A nanobody against the quinol monooxygenase YgiN

The starting design was a nanobody of 118 residues, modelled with its CDR3 against a helical stretch of quinol monooxygenase YgiN from Rhizobium and its CDR2 beside the end of that stretch. Every structure and binding outcome here came from computation, not measurement.

The target sequence was: MLIAIVDFIVAPESRDAVVARLLQDSKAIRAMEGNLAFSPYVDPVDEKAVRVWHEWRDVEHFRAYTASEIFKQLGLVLRPLMKAPPVSRRMMSEVLETVA

The starting nanobody was: EVQLLESGGGEVQPGGSLRLSCAASGFTLSDYDMHWYRQAPGKQREWVSTIYYDGLTRYAESVKGRFTISRDNAKNTLYLQMSSLRAEDTAVYYCARAENWLAVIDVWGQGTLVTVKP

This is the structural model for those sequences.
Amino acid sequence: MLIAIVDFIVAPESRDAVVARLLQDSKAIRAMEGNLAFSPYVDPVDEKAVRVWHEWRDVEHFRAYTASEIFKQLGLVLRPLMKAPPVSRRMMSEVLETVA
Amino acid sequence: EVQLLESGGGEVQPGGSLRLSCAASGFTLSDYDMHWYRQAPGKQREWVSTIYYDGLTRYAESVKGRFTISRDNAKNTLYLQMSSLRAEDTAVYYCARAENWLAVIDVWGQGTLVTVKP
């Protein structure tokens, strides 16, 4: 399983709109083949910070997402609002256990 | 094939200026988001500046107002104009091509050394 963590900074007044756009696209992204999770988060202290947590079955499904029209259109909206390029970290992982 | 070749590095006094160049071959530079990164000895590589394919520019806070990213599409060349240089700007500078807007770098240059004498 691939975990991708995307961190970026926006102006504080833009953060709600950024989260709203990520939520708007999240239903379609979660419906893509190989998506296991896609969720935006905000930092409770740093009002500029946005994080996107997403999980993919493997790297090939993640690459299909980054080649998709949804990903391109999301970039056209978010890129002008970001103060810097996002920091994106990708990890191959295995769930050891789920405790509910 | 796809290549990036940096030049223009060297030694400079504090407060001095340098212009770095990055010659791109095998692709059209203006179709991609292009970046400058730097790596000081013993430190992690850090982002410096970006010019997006549509011409929008961004700068790290540590260089804002002192560095200017630009490109010459006729020469297929990326530039970094550095001014008011400080000792902490000493690093190997890399140009980079991003595959997409998540700044996934798929092509790196070899780097050019900038040394700001104390």

Numbering runs sequentially along each chain, without an antibody scheme. In CDR3, Trp101 lay among the target's Phe71, Leu74, Gly75, Leu78, Arg79 and Met82 and hydrogen-bonded to the Phe71 backbone. Its neighbours Asn100 and Leu102 also touched that phenylalanine. The binder's Asp33, Tyr52 and Tyr53 gathered around target Arg79, while its Leu56, Arg58, Trp47 and His35 followed the target chain from Pro80 to Pro85.

The first candidate, Tyr52Phe in CDR2, was predicted to be a poorer binder than the starting design. Both rings rested against target Arg79, so the contacts did not explain why removing the hydroxyl mattered. Tyrosine stayed.

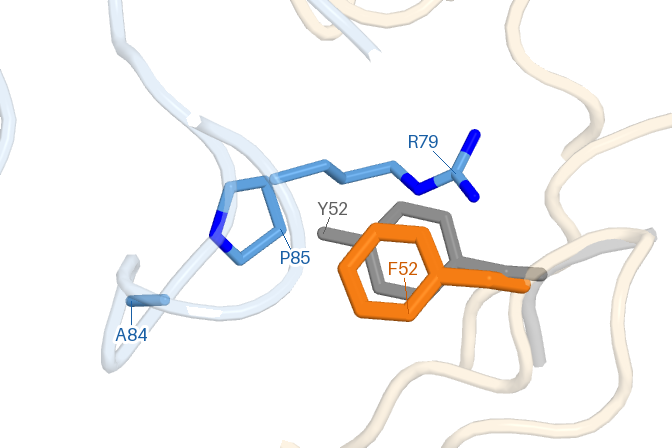
Tyr52Phe beside target Arg79, Ala84 and Pro85, with the old side chain in gray, the new one in orange and target residues in blue. In every panel, a dashed line is a polar contact in that particular model; some don't hold up in repeat predictions, and the text doesn't count them.

Trp101Glu, in CDR3, probably left the nanobody binding far less tightly. The variant could not be placed reliably on the target. Presumably a small, charged side chain was a poor replacement for a broad indole ring in largely nonpolar surroundings.

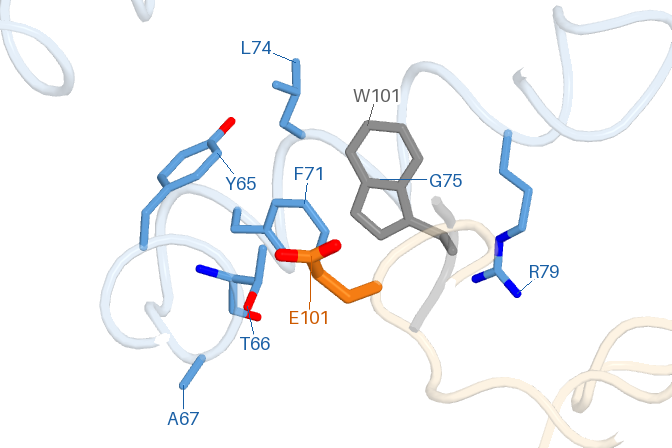
Trp101Glu laid onto the earlier design's pose, with target residues including Phe71, Leu74, Gly75 and Arg79.

When His35Met, in CDR1, was set against the running best, its computed binding was inferior. Histidine had leaned on target Pro85, which methionine only grazed. Binder Glu99 gained a salt bridge to target Arg63, but Tyr53 lost its hydrogen bond to target Arg79 and Arg58 its contact with target Lys83. The losses apparently outweighed the gain.

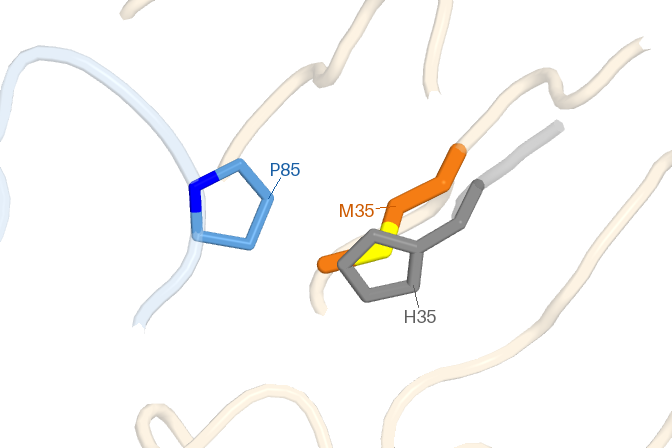
His35Met next to target Pro85.

Arg58Tyr, in CDR2, weakened predicted binding. Arginine had hydrogen-bonded to the target backbone at Pro80 and Met82, whereas tyrosine bonded at Met82 and Lys83 and lay along that loop as far as Ala84. Binder Leu102 reached target Pro86, while His35 came away from target Pro85. The rigid ring may have shifted the fit, though the contacts gave no clear cause.

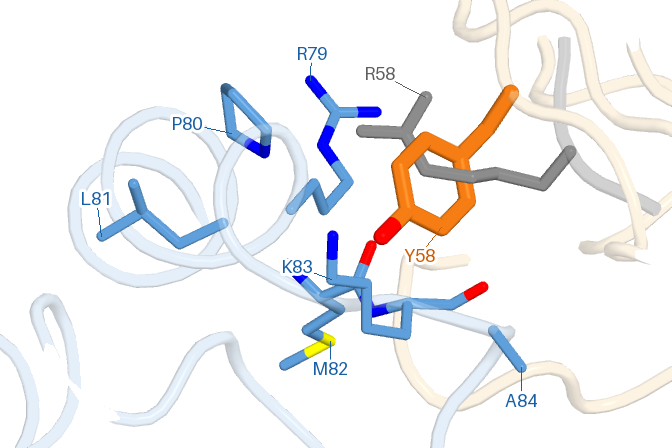
Arg58Tyr along the target stretch from Arg79 to Ala84.

Against the running best, Asn100Asp in CDR3 was predicted to make a better binder, and it was carried forward. The side chain kept its shape and its contact with target Phe71 while acquiring a negative charge. Nearby, Leu102 gained a backbone hydrogen bond to target Ser88 and Ala103 met target Pro85, although Tyr53 lost its bond to target Arg79. The benefit may have come from how the whole loop settled.

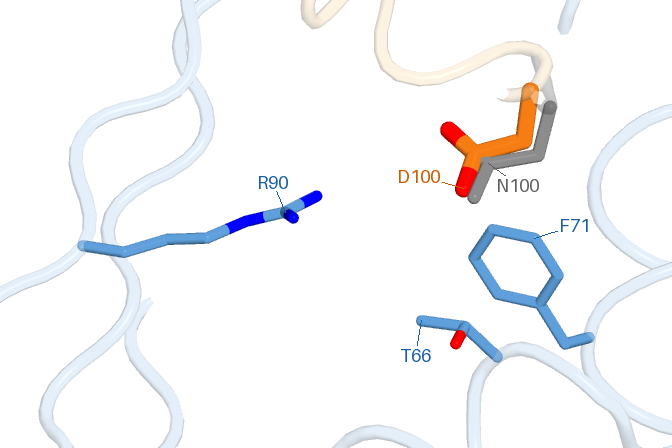
Asn100Asp with target Thr66, Phe71 and Arg90.

Trp101Tyr was expected to leave this new running best binding much less tightly. Tryptophan had spanned the target from Phe71 to Met82, but with tyrosine no dependable binding arrangement emerged. An aromatic ring bearing a hydrogen-bond donor was apparently not enough.

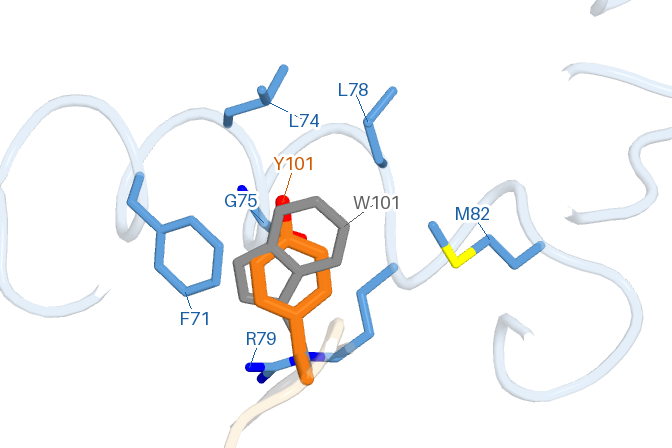
Trp101Tyr with target Phe71, Leu74, Gly75, Leu78, Arg79 and Met82.

The Arg58Met candidate showed superior computed binding and became the running best. It gave up arginine's hydrogen bonds to the target backbone and instead lay against target Lys83 and Ala84, while Trp101 regained contact with target Arg79. A flexible, uncharged chain may have followed this loop more comfortably than tyrosine's ring, without bringing a positive charge close to the target's lysine.

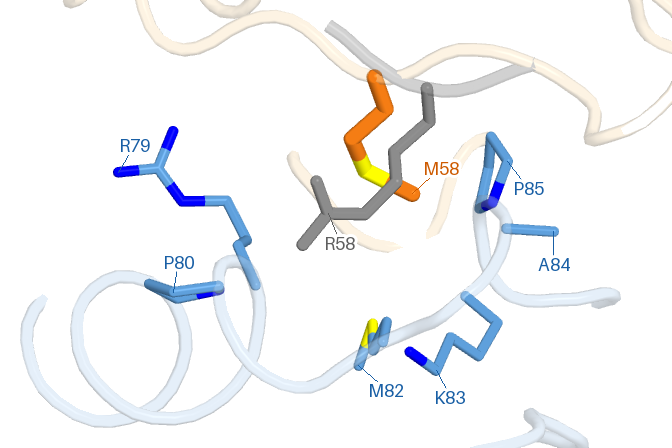
Arg58Met near target Pro80, Met82, Lys83 and Ala84.

Trp101Phe greatly weakened predicted binding. Phenylalanine still touched target Phe71, Gly75, Arg79 and Met82, but it no longer reached Leu74 or Leu78 and had no ring NH for the backbone hydrogen bond. A new salt bridge between binder Asp100 and target Arg90 did not compensate, which suggested that the indole's reach and its donor were hard to replace.

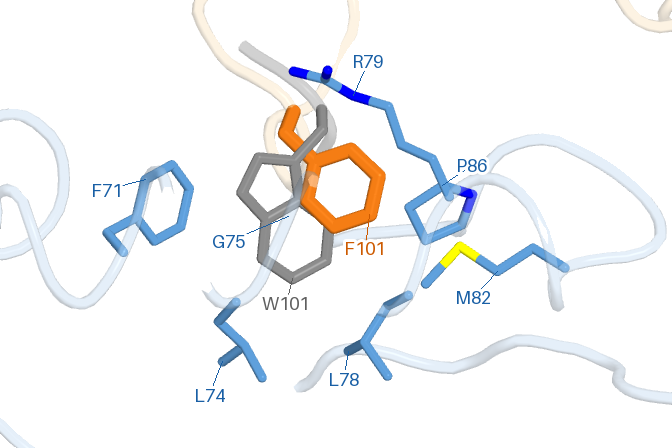
Trp101Phe among target residues including Phe71, Leu74, Leu78 and Met82.

Trp101Pro was predicted to give a far poorer binder than the running best, and its position on the target was left uncertain. Proline offered neither the surface nor the hydrogen-bond donor of tryptophan, and its constrained backbone may also have distorted CDR3.

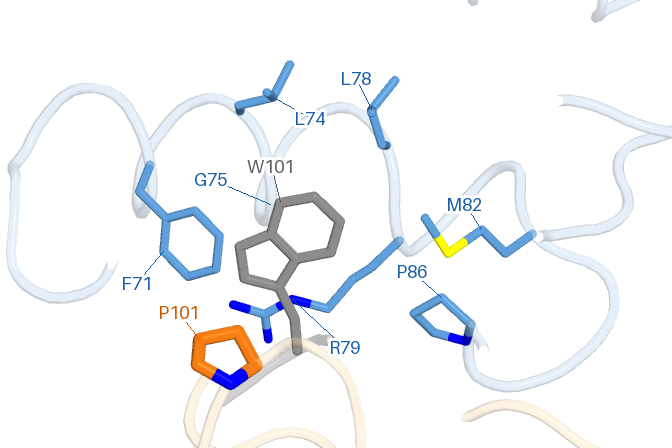
Trp101Pro with target residues including Phe71, Gly75, Arg79 and Pro86.

Leu102Met, next door in CDR3, probably loosened binding. The backbone hydrogen bond to target Ser88 and the contact with target Phe71 survived, but the contact with target Val6 disappeared. Both side chains were hydrophobic, so leucine's branched shape seemed the better match for this spot.

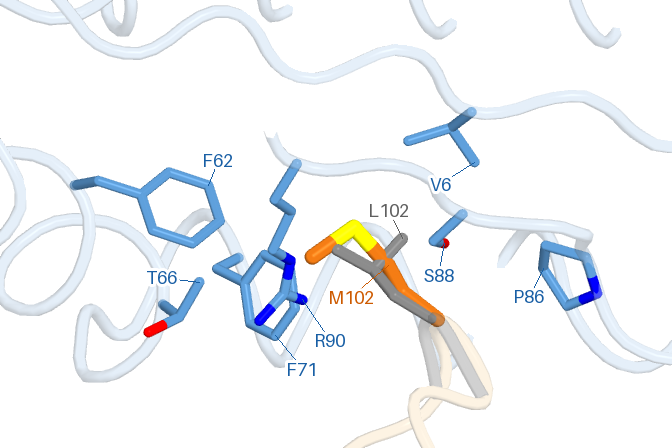
Leu102Met with target residues including Val6, Phe71 and Ser88.

Set against the running best, Met58Val/Leu102Val was computed to be far inferior. The shorter Val58 scarcely reached target Lys83 and Ala84. Val102 touched target Phe71, Pro86 and Ser88 but lost Val6 and the backbone hydrogen bond. New contacts from Glu99 to target Arg63 and from Trp101 to target Pro86 did not rescue it. Either shortening, or both, could have been responsible.

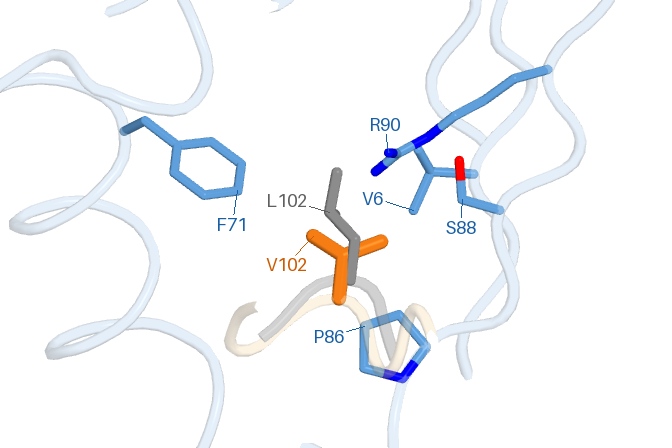
Leu102Val with target Val6, Phe71, Pro86, Ser88 and Arg90.

Leu56Phe/Ala103Val, pairing CDR2 and CDR3 substitutions, weakened modelled binding. Leucine had touched target Arg79 and Pro80, and phenylalanine kept only the proline. Valine pressed more closely on target Pro85 than alanine had, and Trp101 and Leu102 reached target Pro86. However, His35 left target Pro85 and Leu102 lost its bond to target Ser88. The two substitutions' effects could not be separated.

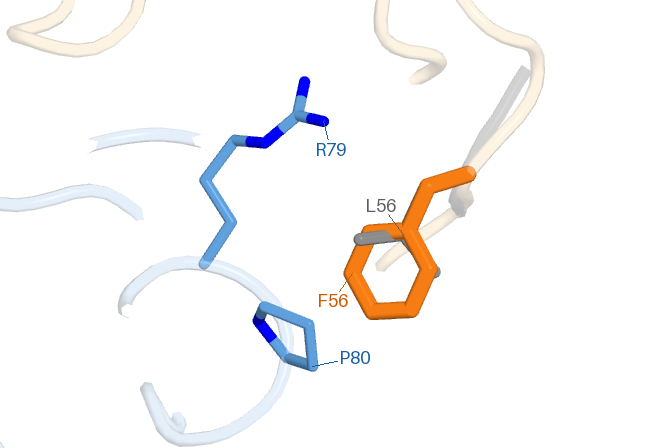
Leu56Phe beside target Arg79 and Pro80.

Ala103Tyr alone was predicted to make a much poorer binder. Where alanine had brushed target Pro85 and Pro86, tyrosine lay firmly against them. Yet the binder again lost the His35 contact and the Leu102 backbone hydrogen bond, as in the candidate containing Val103. Extra bulk here may have levered CDR3 away from the target strand around Ser88.

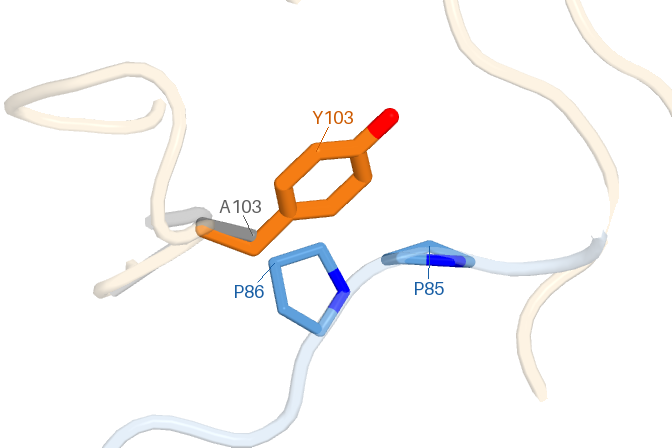
Ala103Tyr beside target Pro85 and Pro86.

Asp54Tyr/Trp101Met probably left the nanobody binding far less tightly, and it yielded no trustworthy model of the complex. In the running best, Asp54 of CDR2 formed a salt bridge with target Arg79, so this candidate removed both that charge and the indole. The earlier substitutions at position 101 suggested that losing tryptophan could have been enough, but the share of each remained unknown.

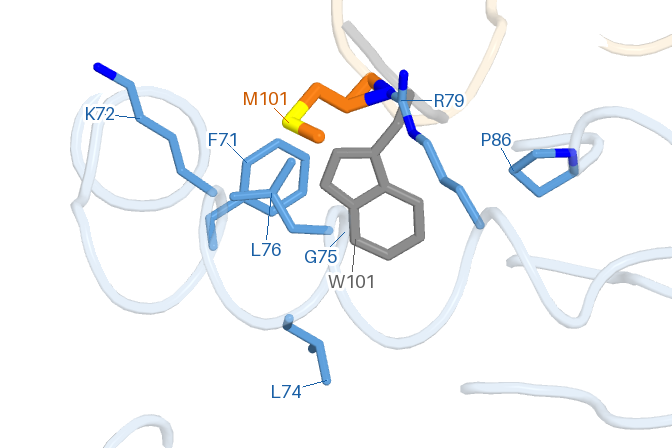
Trp101Met with target residues including Phe71, Leu74, Gly75 and Arg79.

Leu56Tyr/Ala98Ser was computed to be superior to the running best, and both substitutions were kept. Tyrosine, unlike the earlier phenylalanine, preserved contact with both target Arg79 and Pro80. Position 98 in CDR3 made no lasting target contact as either alanine or serine. Elsewhere, Glu99 gained a salt bridge to target Arg63 and Trp101 reached target Pro86, while His35 left target Pro85. The interface may have settled more favorably, but neither substitution could take the credit alone.

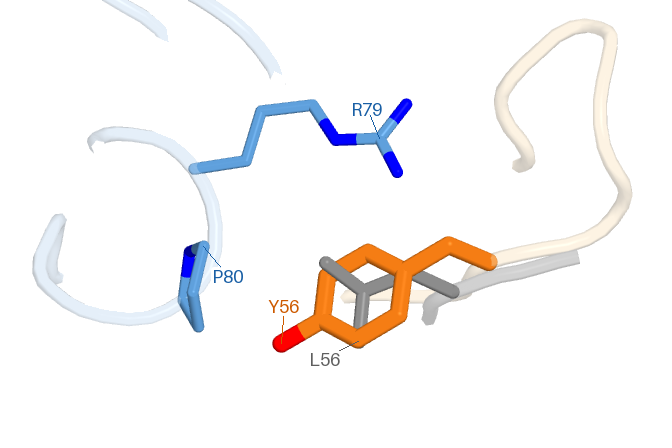
Leu56Tyr beside target Arg79 and Pro80.

Asp54Leu/Tyr59Phe, both in CDR2, sharply weakened predicted binding. Leucine gave up the salt bridge to target Arg79 and merely skimmed target Leu76, while position 59 stayed at the fringe of target Lys83. Binder Asp33 took over pairing with the arginine and Ala103 moved onto target Pro85 and Pro86. Meanwhile Tyr56, Glu99 and Trp101 lost their contacts with target Arg79, Arg63 and Pro86, respectively. The missing charge was the likelier cause, though it was not tested alone.

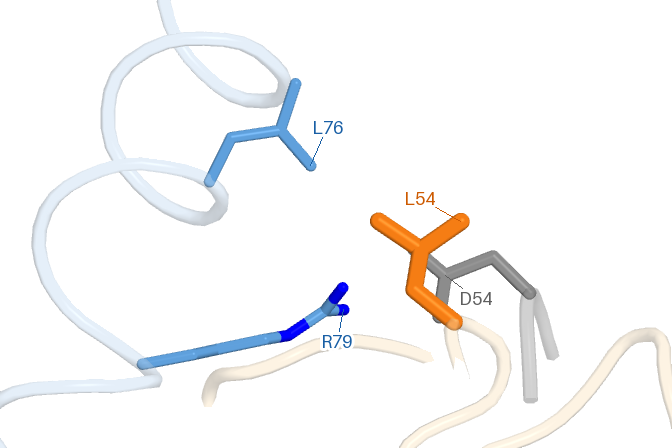
Asp54Leu near target Leu76 and Arg79.

Against the running best, Tyr56Gly was predicted to give a poorer binder. Without a side chain, the position lost target Pro80 and hardly met target Arg79. A new contact between Met58 and target Pro85 did not make up the difference, which suggested that the tyrosine provided useful surface.

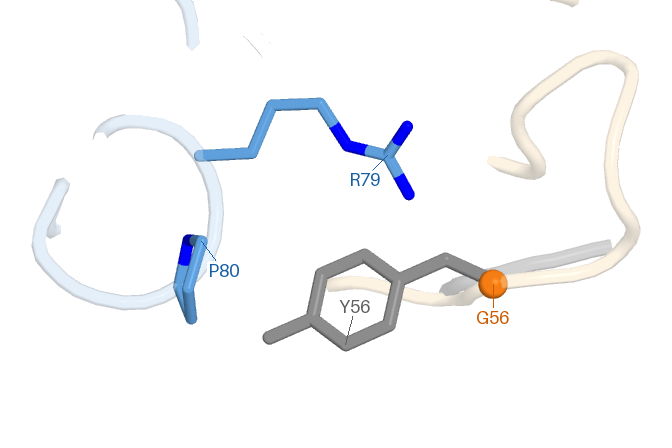
Tyr56Gly beside target Arg79 and Pro80.

The best design overall carried Leu56Tyr/Arg58Met/Ala98Ser/Asn100Asp. It was predicted to bind far better than the starting nanobody, and its interface was modelled with confidence.

Its sequence was: EVQLLESGGGEVQPGGSLRLSCAASGFTLSDYDMHWYRQAPGKQREWVSTIYYDGYTMYAESVKGRFTISRDNAKNTLYLQMSSLRAEDTAVYYCARSEDWLAVIDVWGQGTLVTVKP

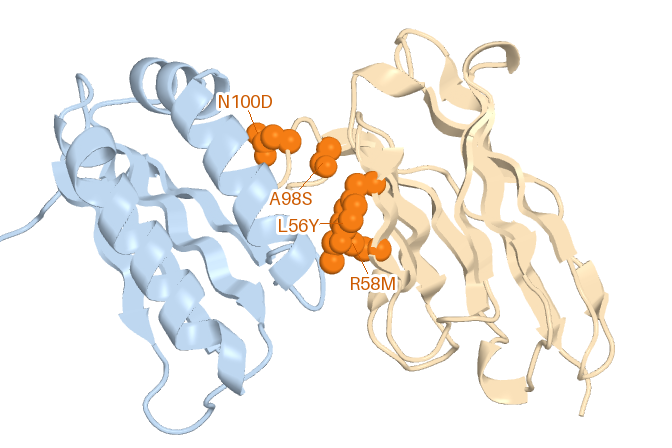
The whole final complex, with the target in pale blue, the binder in pale orange and side chains that differ from the start as orange spheres.

What the predictions favored above all was tryptophan at binder position 101, spread across the target's helical surface and hydrogen-bonded to the backbone of target Phe71. Every replacement tried was predicted to be much worse, including the aromatic ones. Around it they favored aspartate at 100, a leucine at 102 that reached target Val6 and kept its backbone bond to target Ser88, and a small alanine at 103. In the final model, Glu99 paired with target Arg63, Val104 rested on target Ser88 and Arg90, and framework Trp47 covered target Ala84 and Pro85, though none of these binder positions was varied.

In CDR2, the predictions favored surrounding target Arg79 with tyrosines at 52 and 56 and a negative charge at 54, with the evidence for 54, and for choosing tyrosine over leucine at 56, resting on paired substitutions. Position 58 did best with a flexible, nonpolar methionine along the target loop, and in CDR1 histidine was preferred to methionine at 35. The changes to avoid were replacing the indole, enlarging position 103, stripping the side chain from 56 and, more tentatively, shortening 58 and 102 or neutralizing 54. A new contact or salt bridge was no guarantee of better predicted binding when established contacts were lost along with it.